# Mutating a minibinder against a PIN family toxin

The target is the PIN family toxin component of a toxin-antitoxin system from Bacteria candidate phyla.

Target sequence: MKYTNTGRKSEKRVVPDTNILLSGLLWTGPPHELIRMAEEGDIDLYTSLEILNELEEVLRRERFQRRIAALDTTVEELMKRARFLMNIVEVEFPDEPIVQEDPDDDMFLACATAAKTSLIVSGDHHLLNMGNFGDIQILKVVDALNILKP

Starting binder sequence: PTLAEVGARIEAAWVEFERLWQELIALPDKGSPEARRVLRRYRRVGERIAALLELVRRLRKREAAQ

Predicted complex (target, then binder):
Amino acid sequence: MKYTNTGRKSEKRVVPDTNILLSGLLWTGPPHELIRMAEEGDIDLYTSLEILNELEEVLRRERFQRRIAALDTTVEELMKRARFLMNIVEVEFPDEPIVQEDPDDDMFLACATAAKTSLIVSGDHHLLNMGNFGDIQILKVVDALNILKP
Amino acid sequence: PTLAEVGARIEAAWVEFERLWQELIALPDKGSPEARRVLRRYRRVGERIAALLELVRRLRKREAAQ
Repeated sequence: MKYTNTGRKSEKRVVPDTNILLSGLLWTGPPHELIRMAEEGDIDLYTSLEILNELEEVLRRERFQRRIAALDTTVEELMKRARFLMNIVEVEFPDEPIVQEDPDDDMFLACATAAKTSLIVSGDHHLLNMGNFGDIQILKVVDALNILKP
Repeated sequence: PTLAEVGARIEAAWVEFERLWQELIALPDKGSPEARRVLRRYRRVGERIAALLELVRRLRKREAAQ
């Protein structure tokens, strides 16, 4: 079976940013560990159509094609894995940007709000500098793993 | 049910999962009531696949214990 998902639900709801997803799908390391935890049912990952669209766009960039070929896979298969692994939520965007320095980051905040998650995992300086958005904590992947692991 | 029977159900559910995805991305307005209905059906099929995969895990565990 090409795709892994234990079907177990978790109290630990997480929104990974696009680069966390990209890195976790293509390389080993802390972002990959987050993916593995979701596959095993230890955490639940949430996403939106907007985030998935960005992920696919980034995966199709020329610079990643050699790595994708080395994994003997395709962008289409990676996107199928991502779509199955994650819970897609419908999001509503505010009329005004939330992250003024990088409004494209609003989609991660909107997704986390819609999913009622407590955690965004990101390497983006603009999101990390916020620290929190209401009850939503914003952490680097290593810090997130420290609180997600038993 | 047998592992073969559950496997067949998983394969059928994956075909439906992909069909619903193609239907969703083909809709011009992703916020429309039609798109929201398709997305809800898509989520339900995904949940069914996850439940069937859990059933496979349980059946394999039972076989290993015999």

All structures and binding effects described here are computed predictions, and none has been measured.

1. What happens when the starting binder takes L39F and I49H? Both sites lie on its second helix, where L39 rests against target I88 and E90, and I49 against target F84. The pair is predicted to weaken binding, so the starting design remains the current lead. No reliable binding pose emerges. A bulkier ring at 39 or a more polar group beside target F84 could disturb the packing.

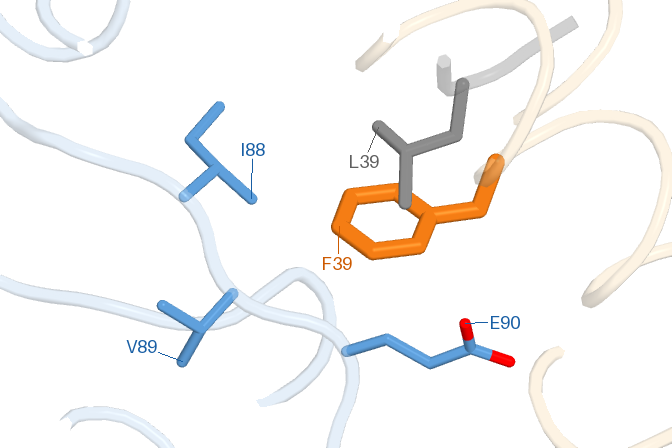
Binder mutation L39F near target I88, V89 and E90, with the old side chain in gray, the new one in orange and target residues in blue. In every panel, a dashed line is a polar contact in that particular model; the description keeps to bonds found in a majority of the models.

2. How do Y42H and R43N affect the second helix? Binder Y42 hydrogen bonds to target R83 and lies against I88, while binder R43 only grazes target I88 and E90. Predicted binding strengthens greatly, and this variant becomes the current lead. H42 keeps the hydrogen bond and also packs against target R83, and N43 hydrogen bonds to the backbone of target I88. Elsewhere, binder W14 meets target K80, binder F17 meets target R83, and binder R40 forms a salt bridge with target E90, which binder L39 no longer touches. The smaller side chains may let the helices settle more closely, though neither mutation can be credited alone.

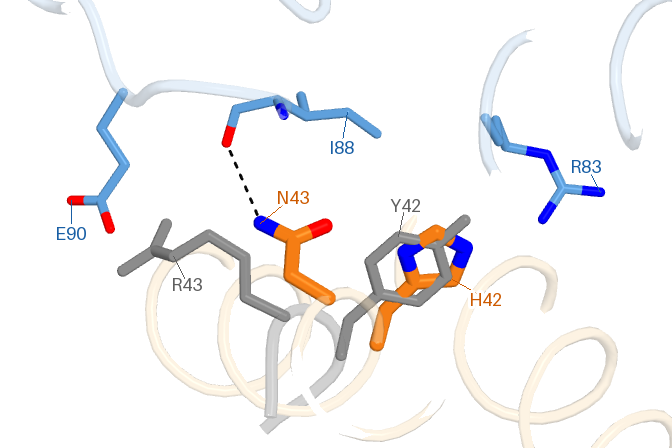
Binder mutations Y42H and R43N beside target R83, I88 and E90.

3. What follows from L39H and N43V? In the current lead, L39 touches target I88 and N43 bonds to that residue's backbone. The variant is predicted to weaken binding sharply and is set aside. Its placement on the target is uncertain. Valine has no side-chain group that can hydrogen bond, and histidine is more polar than leucine, so both interactions with target I88 may suffer.

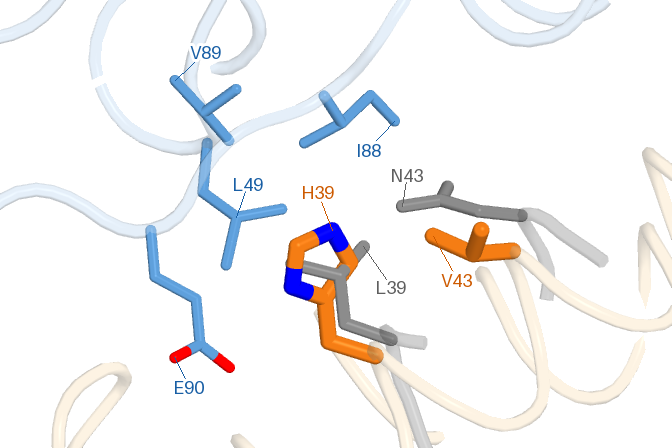
Binder mutations L39H and N43V with target L49, I88, V89 and E90.

4. How does the binder respond to two lysines, F17K and E47K? F17, on the first helix, lies against target R83 and F84, and E47, on the second, forms a salt bridge with target K9. Modelled binding is much weaker, and no dependable pose is found. Charge repulsion is a plausible cause, since each lysine would sit near a positive target residue. An aromatic partner for target F84 is also removed.

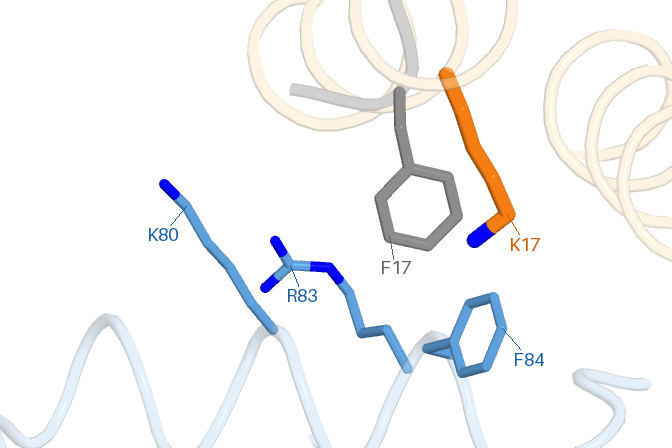
Binder mutation F17K beside target K80, R83 and F84.

5. What do E47T and A50G change? On the second helix, E47 pairs with target K9, and A50 sits against target N5 and F84. Together the mutations are predicted to weaken binding. T47 makes no lasting target contact, G50 only brushes target F84, and the salt bridge from binder R36 to target E90 disappears. Lost charge pairing and packing probably contribute, and glycine may also make the helix less stable.

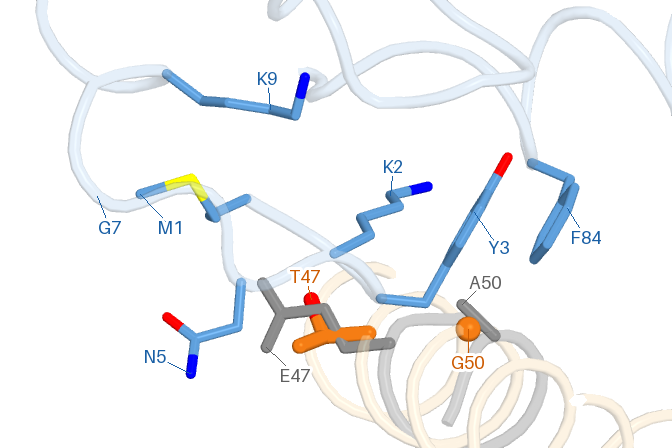
Binder mutations E47T and A50G among target residues including Y3, N5, K9 and F84.

6. What is the effect of L24M with K30L? Binder L24, on the first helix, contacts target L49, which K30 in the binder's loop only just reaches. The prediction is a large weakening of binding. The variant has no trustworthy pose, so contacts cannot explain the result or show which mutation matters more.

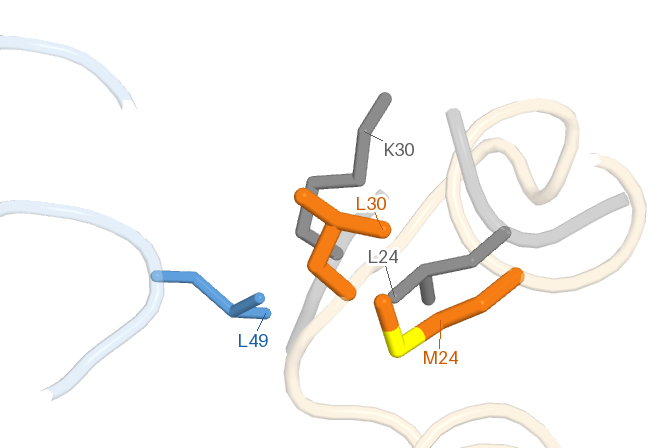
Binder mutations L24M and K30L around target L49.

7. How do R36N and G46F compare with the current lead? On the second helix, R36 packs against target E90 and forms a salt bridge with it, while G46 makes only glancing contact with target F84. Binding is expected to weaken greatly. N36 still touches target E90 but has no charge to pair with it. F46 packs against target F84, and binder W21 and K30 gain contacts around target L49, E50 and L52. However, binder H42 loses its packing on target R83, and binder A50 leaves target F84. The new ring may be displacing useful contacts, adding to the cost of the lost salt bridge.

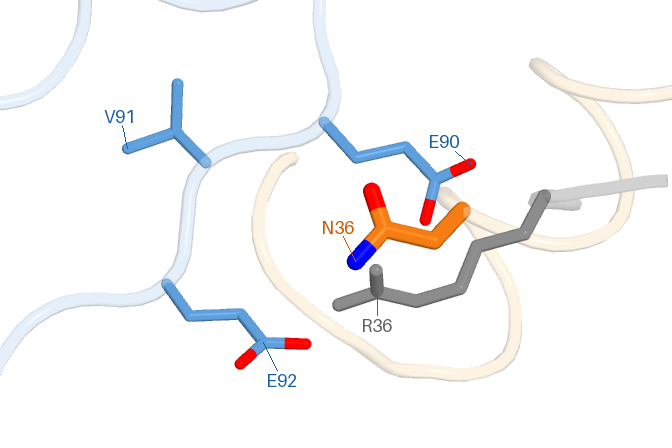
Binder mutation R36N near target E90, V91 and E92.

8. Do K30M and E54K matter at the edges of the interface? The binder's loop residue K30 skims target L49, and E54 on its second helix lightly touches target T6. Computed binding weakens substantially, with no well-defined pose. Such faint original contacts do not account for so large a change, although reversing the charge at 54 could be unfavorable near target K9.

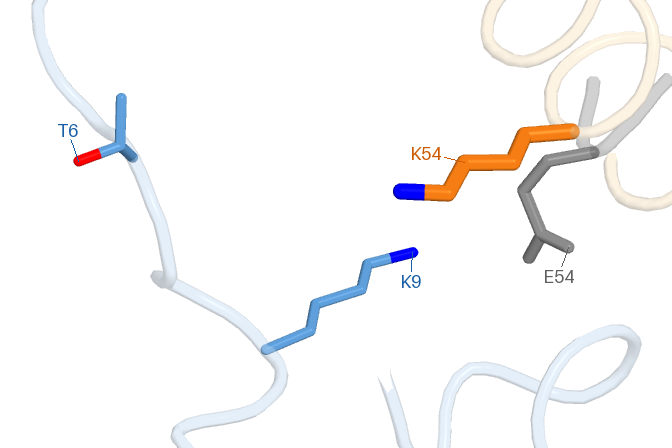
Binder mutation E54K with target T6 and K9.

9. What comes of combining W21K and A50V? W21 on the first helix spans target L49 and R83, while A50 on the second meets target N5 and F84. This variant is predicted to weaken binding severely, and it cannot be placed with confidence. Lysine replaces a broad ring with a positive charge that may repel target R83, and branched valine may fit poorly in alanine's space.

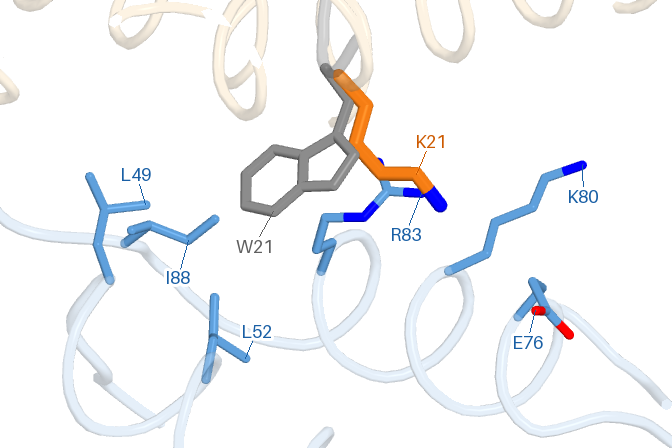
Binder mutation W21K, with the variant laid onto the earlier design's pose, among target residues including L49, L52 and R83.

10. How does the design fare with E18Y and H42W? Binder E18, on the first helix, contacts target K80 and forms a salt bridge with R83, the same arginine that binder H42 hydrogen bonds to and packs against. Predicted binding becomes far weaker, and the pose is unresolved. Tyrosine removes the negative charge and tryptophan needs more room than histidine, so target R83 may lose its partners on both helices.

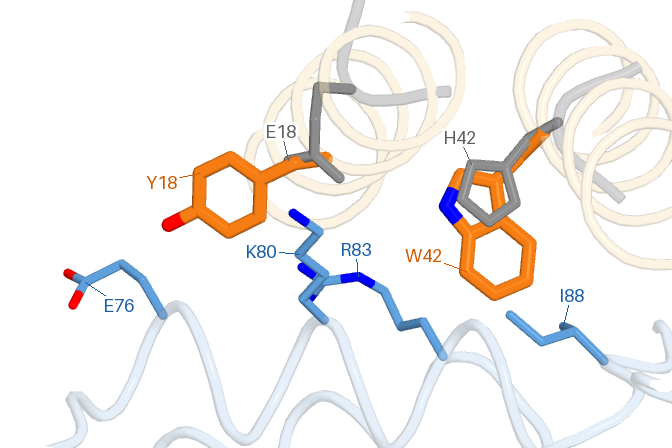
Binder mutations E18Y and H42W with target E76, K80, R83 and I88.

11. What happens with W21Y and R36E? Binder W21 covers target L49 and R83, and binder R36 pairs with target E90. The mutations are predicted to weaken binding by a wide margin, leaving no credible pose. Glutamate at 36 would probably repel target E90. Tyrosine is aromatic but smaller than tryptophan, and this pairing cannot show whether it would serve on its own.

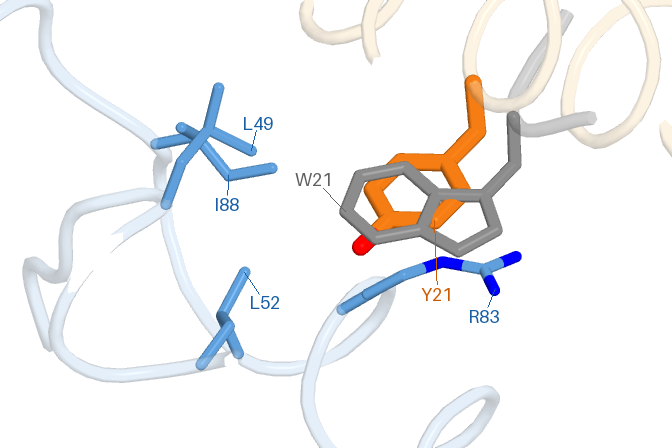
Binder mutation W21Y beside target L49, L52, R83 and I88.

12. What does W21D do alongside H42W? Both original binder residues lie against target R83, with W21 also reaching target L49 and H42 supplying a hydrogen bond to the arginine. A large weakening of binding is predicted, and the binder finds no settled position. Aspartate could in principle pair with arginine, but it probably cannot replace the wide nonpolar face of tryptophan. Added bulk at 42 may compound the loss.

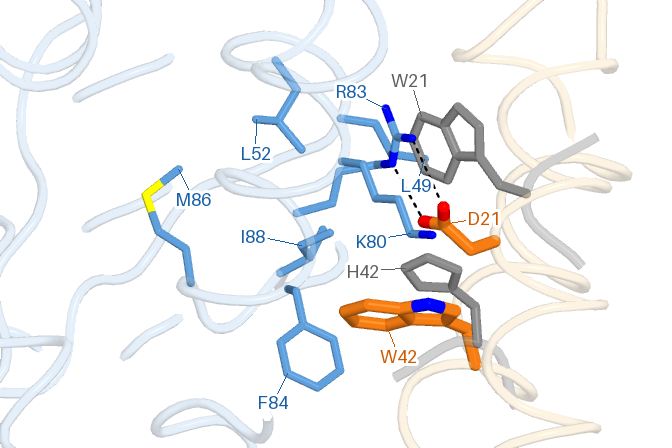
Binder mutations W21D and H42W among target residues including L49, R83, F84 and I88.

13. Do I25M and L27F make a difference? I25 is on the binder's first helix and L27 is in the following loop, and neither has a persistent contact with the target. The pair is predicted to strengthen binding, and it joins Y42H and N43 in the current lead. M25 and F27 make no steady target contact either, so direct interactions do not explain the gain. One possibility is that they adjust how the loop and helices sit together.

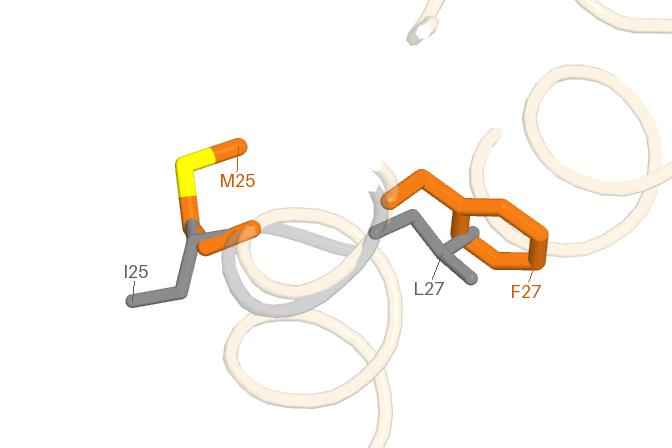
Binder mutations I25M and L27F, with no target residue close enough to be drawn.

14. How do L24M and I49A affect this new lead? Binder L24 rests on target L49, and binder I49 on target F84. Modelled binding weakens markedly, so neither mutation is kept. M24 preserves the contact with target L49, whereas A49 scarcely reaches target F84. Reduced nonpolar packing at binder position 49 is the more visible explanation, but L24M appears in variant 6 as well and may share the cost.

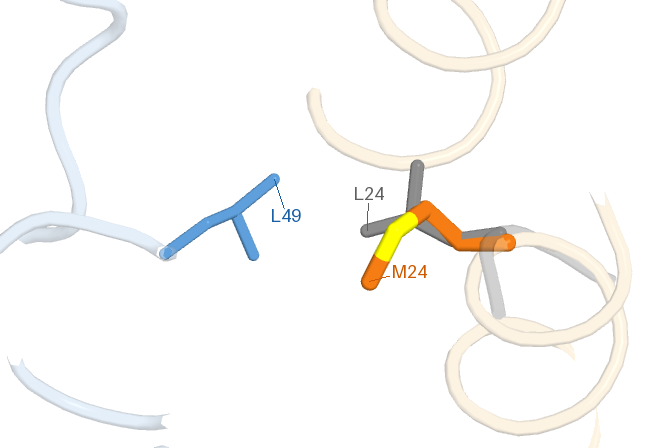
Binder mutation L24M next to target L49.

15. What results from L24F and R40H? Binder L24 contacts target L49, and R40 on the second helix makes a salt bridge with target E90. The variant is expected to bind much more weakly. F24 leaves target L49 and only grazes E90, while H40 holds no stable target contact. Binder L39 also loses its contact with target L49, although binder K30 gains one. The ring at 24 may not fit leucine's space, and histidine is probably too short and too weakly charged to stand in for arginine.

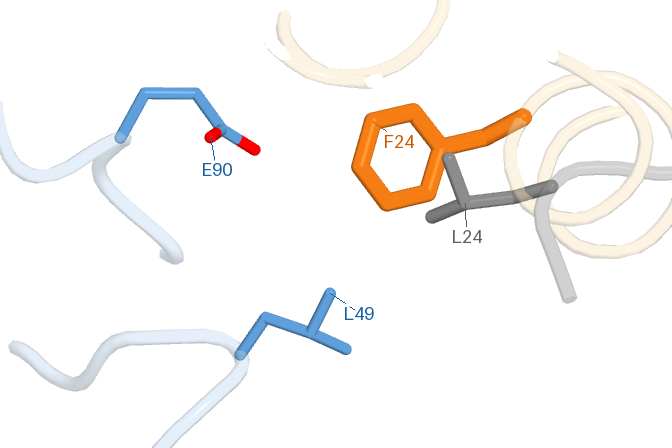
Binder mutation L24F with target L49 and E90.

16. What if R36E accompanies H42Y, which restores the starting tyrosine? In the current lead, R36 forms salt bridges with target E90 and E92, and H42 engages target R83. Predicted binding weakens steeply, and no convincing pose remains. Placing glutamate beside two target glutamates is likely to be repulsive. The tyrosine may also undo part of the gain from variant 2.

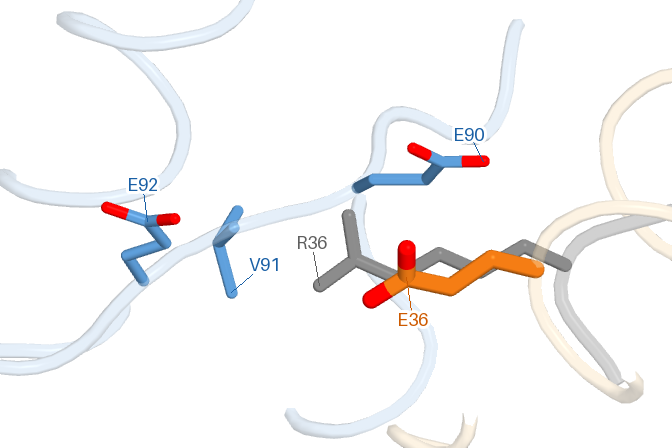
Binder mutation R36E near target E90, V91 and E92.

17. How do A50F and L53V, a helical turn apart, change things? Binder A50 contacts target N5 and F84, and binder L53 also leans on F84. The combination is predicted to weaken binding greatly. F50 touches target G7, R8 and F84, but V53 has no consistent target contact, and binder L24 comes away from target L49. The large ring may wedge the binder out of position, while valine seems too short to reach target F84.

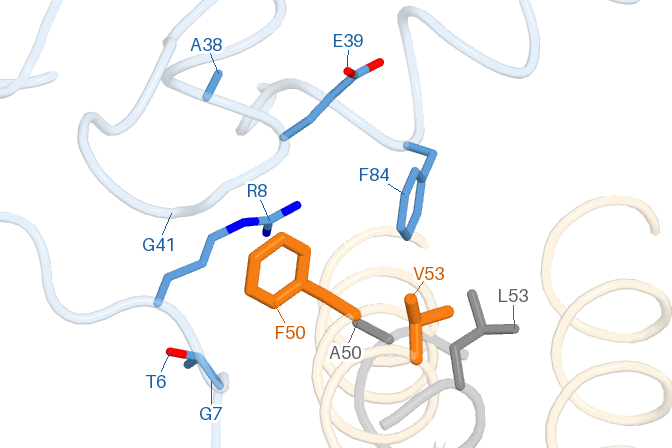
Binder mutations A50F and L53V among target residues including G7, R8 and F84.

18. What is the effect of N43L with I49K? Binder N43 hydrogen bonds to the backbone of target I88, and binder I49 packs against target F84. Computed binding is far weaker, and the binder shifts on the target. L43 lies against target I88, V89 and E90, while K49 touches target F84 and bonds to its backbone. Binder W21 and R57 gain contacts with target L52 and G41, respectively, but binder F17, E18 and R36 lose their packing on target F84, K80 and E90. The new contacts apparently cannot make up for the original alignment, which the N43 hydrogen bond may help to set.

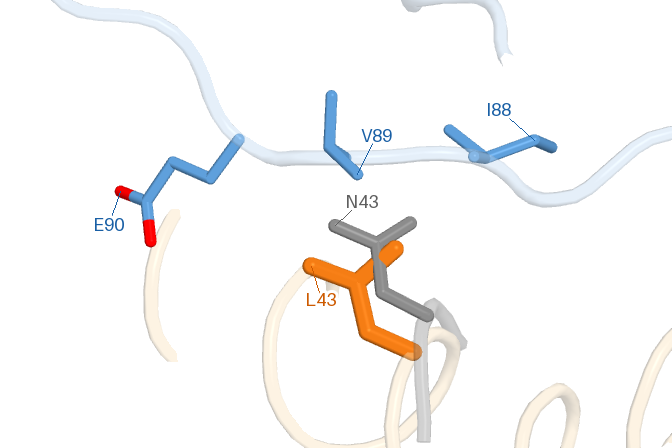
Binder mutation N43L near target I88, V89 and E90, with the old binder laid onto the new pose.

The best design overall is variant 13, which carries I25M, L27F, Y42H and R43N. It has a confidently modelled interface and is predicted to bind far more strongly than the starting binder.

Final binder sequence: PTLAEVGARIEAAWVEFERLWQELMAFPDKGSPEARRVLRRHNRVGERIAALLELVRRLRKREAAQ

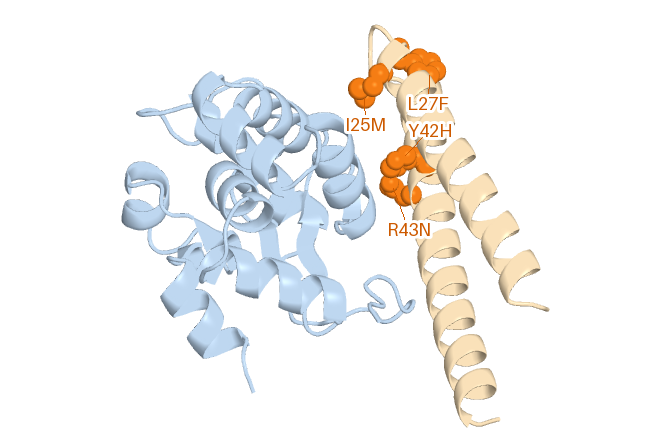
The whole final complex, with the target in pale blue, the binder in pale orange and side chains that differ from the start as orange spheres.

The predictions favor a binder that covers the target's nonpolar side chains. Aromatic binder residues W14 and F17, aliphatic I49 and L53, and small A50 surround target F84. Binder W21, L24 and L39 cover target L49, with L39 also reaching target I88.

Around this packing, they favor well-matched polar partners: a negative charge at binder position 18 and a compact histidine at 42 for target R83, asparagine at 43 for the backbone of target I88, and arginines at 36 and 40 for the target's acidic E90 and E92 patch. Binder M25 and F27 are favored together, without a clear structural reason.

The predictions argue against placing like charges beside target R83 or E90, trimming the side chains around target F84, making binder position 43 nonpolar, and adding large rings at binder positions 24, 42, 46 or 50. Because every variant changes two residues, these preferences at single positions remain inferences.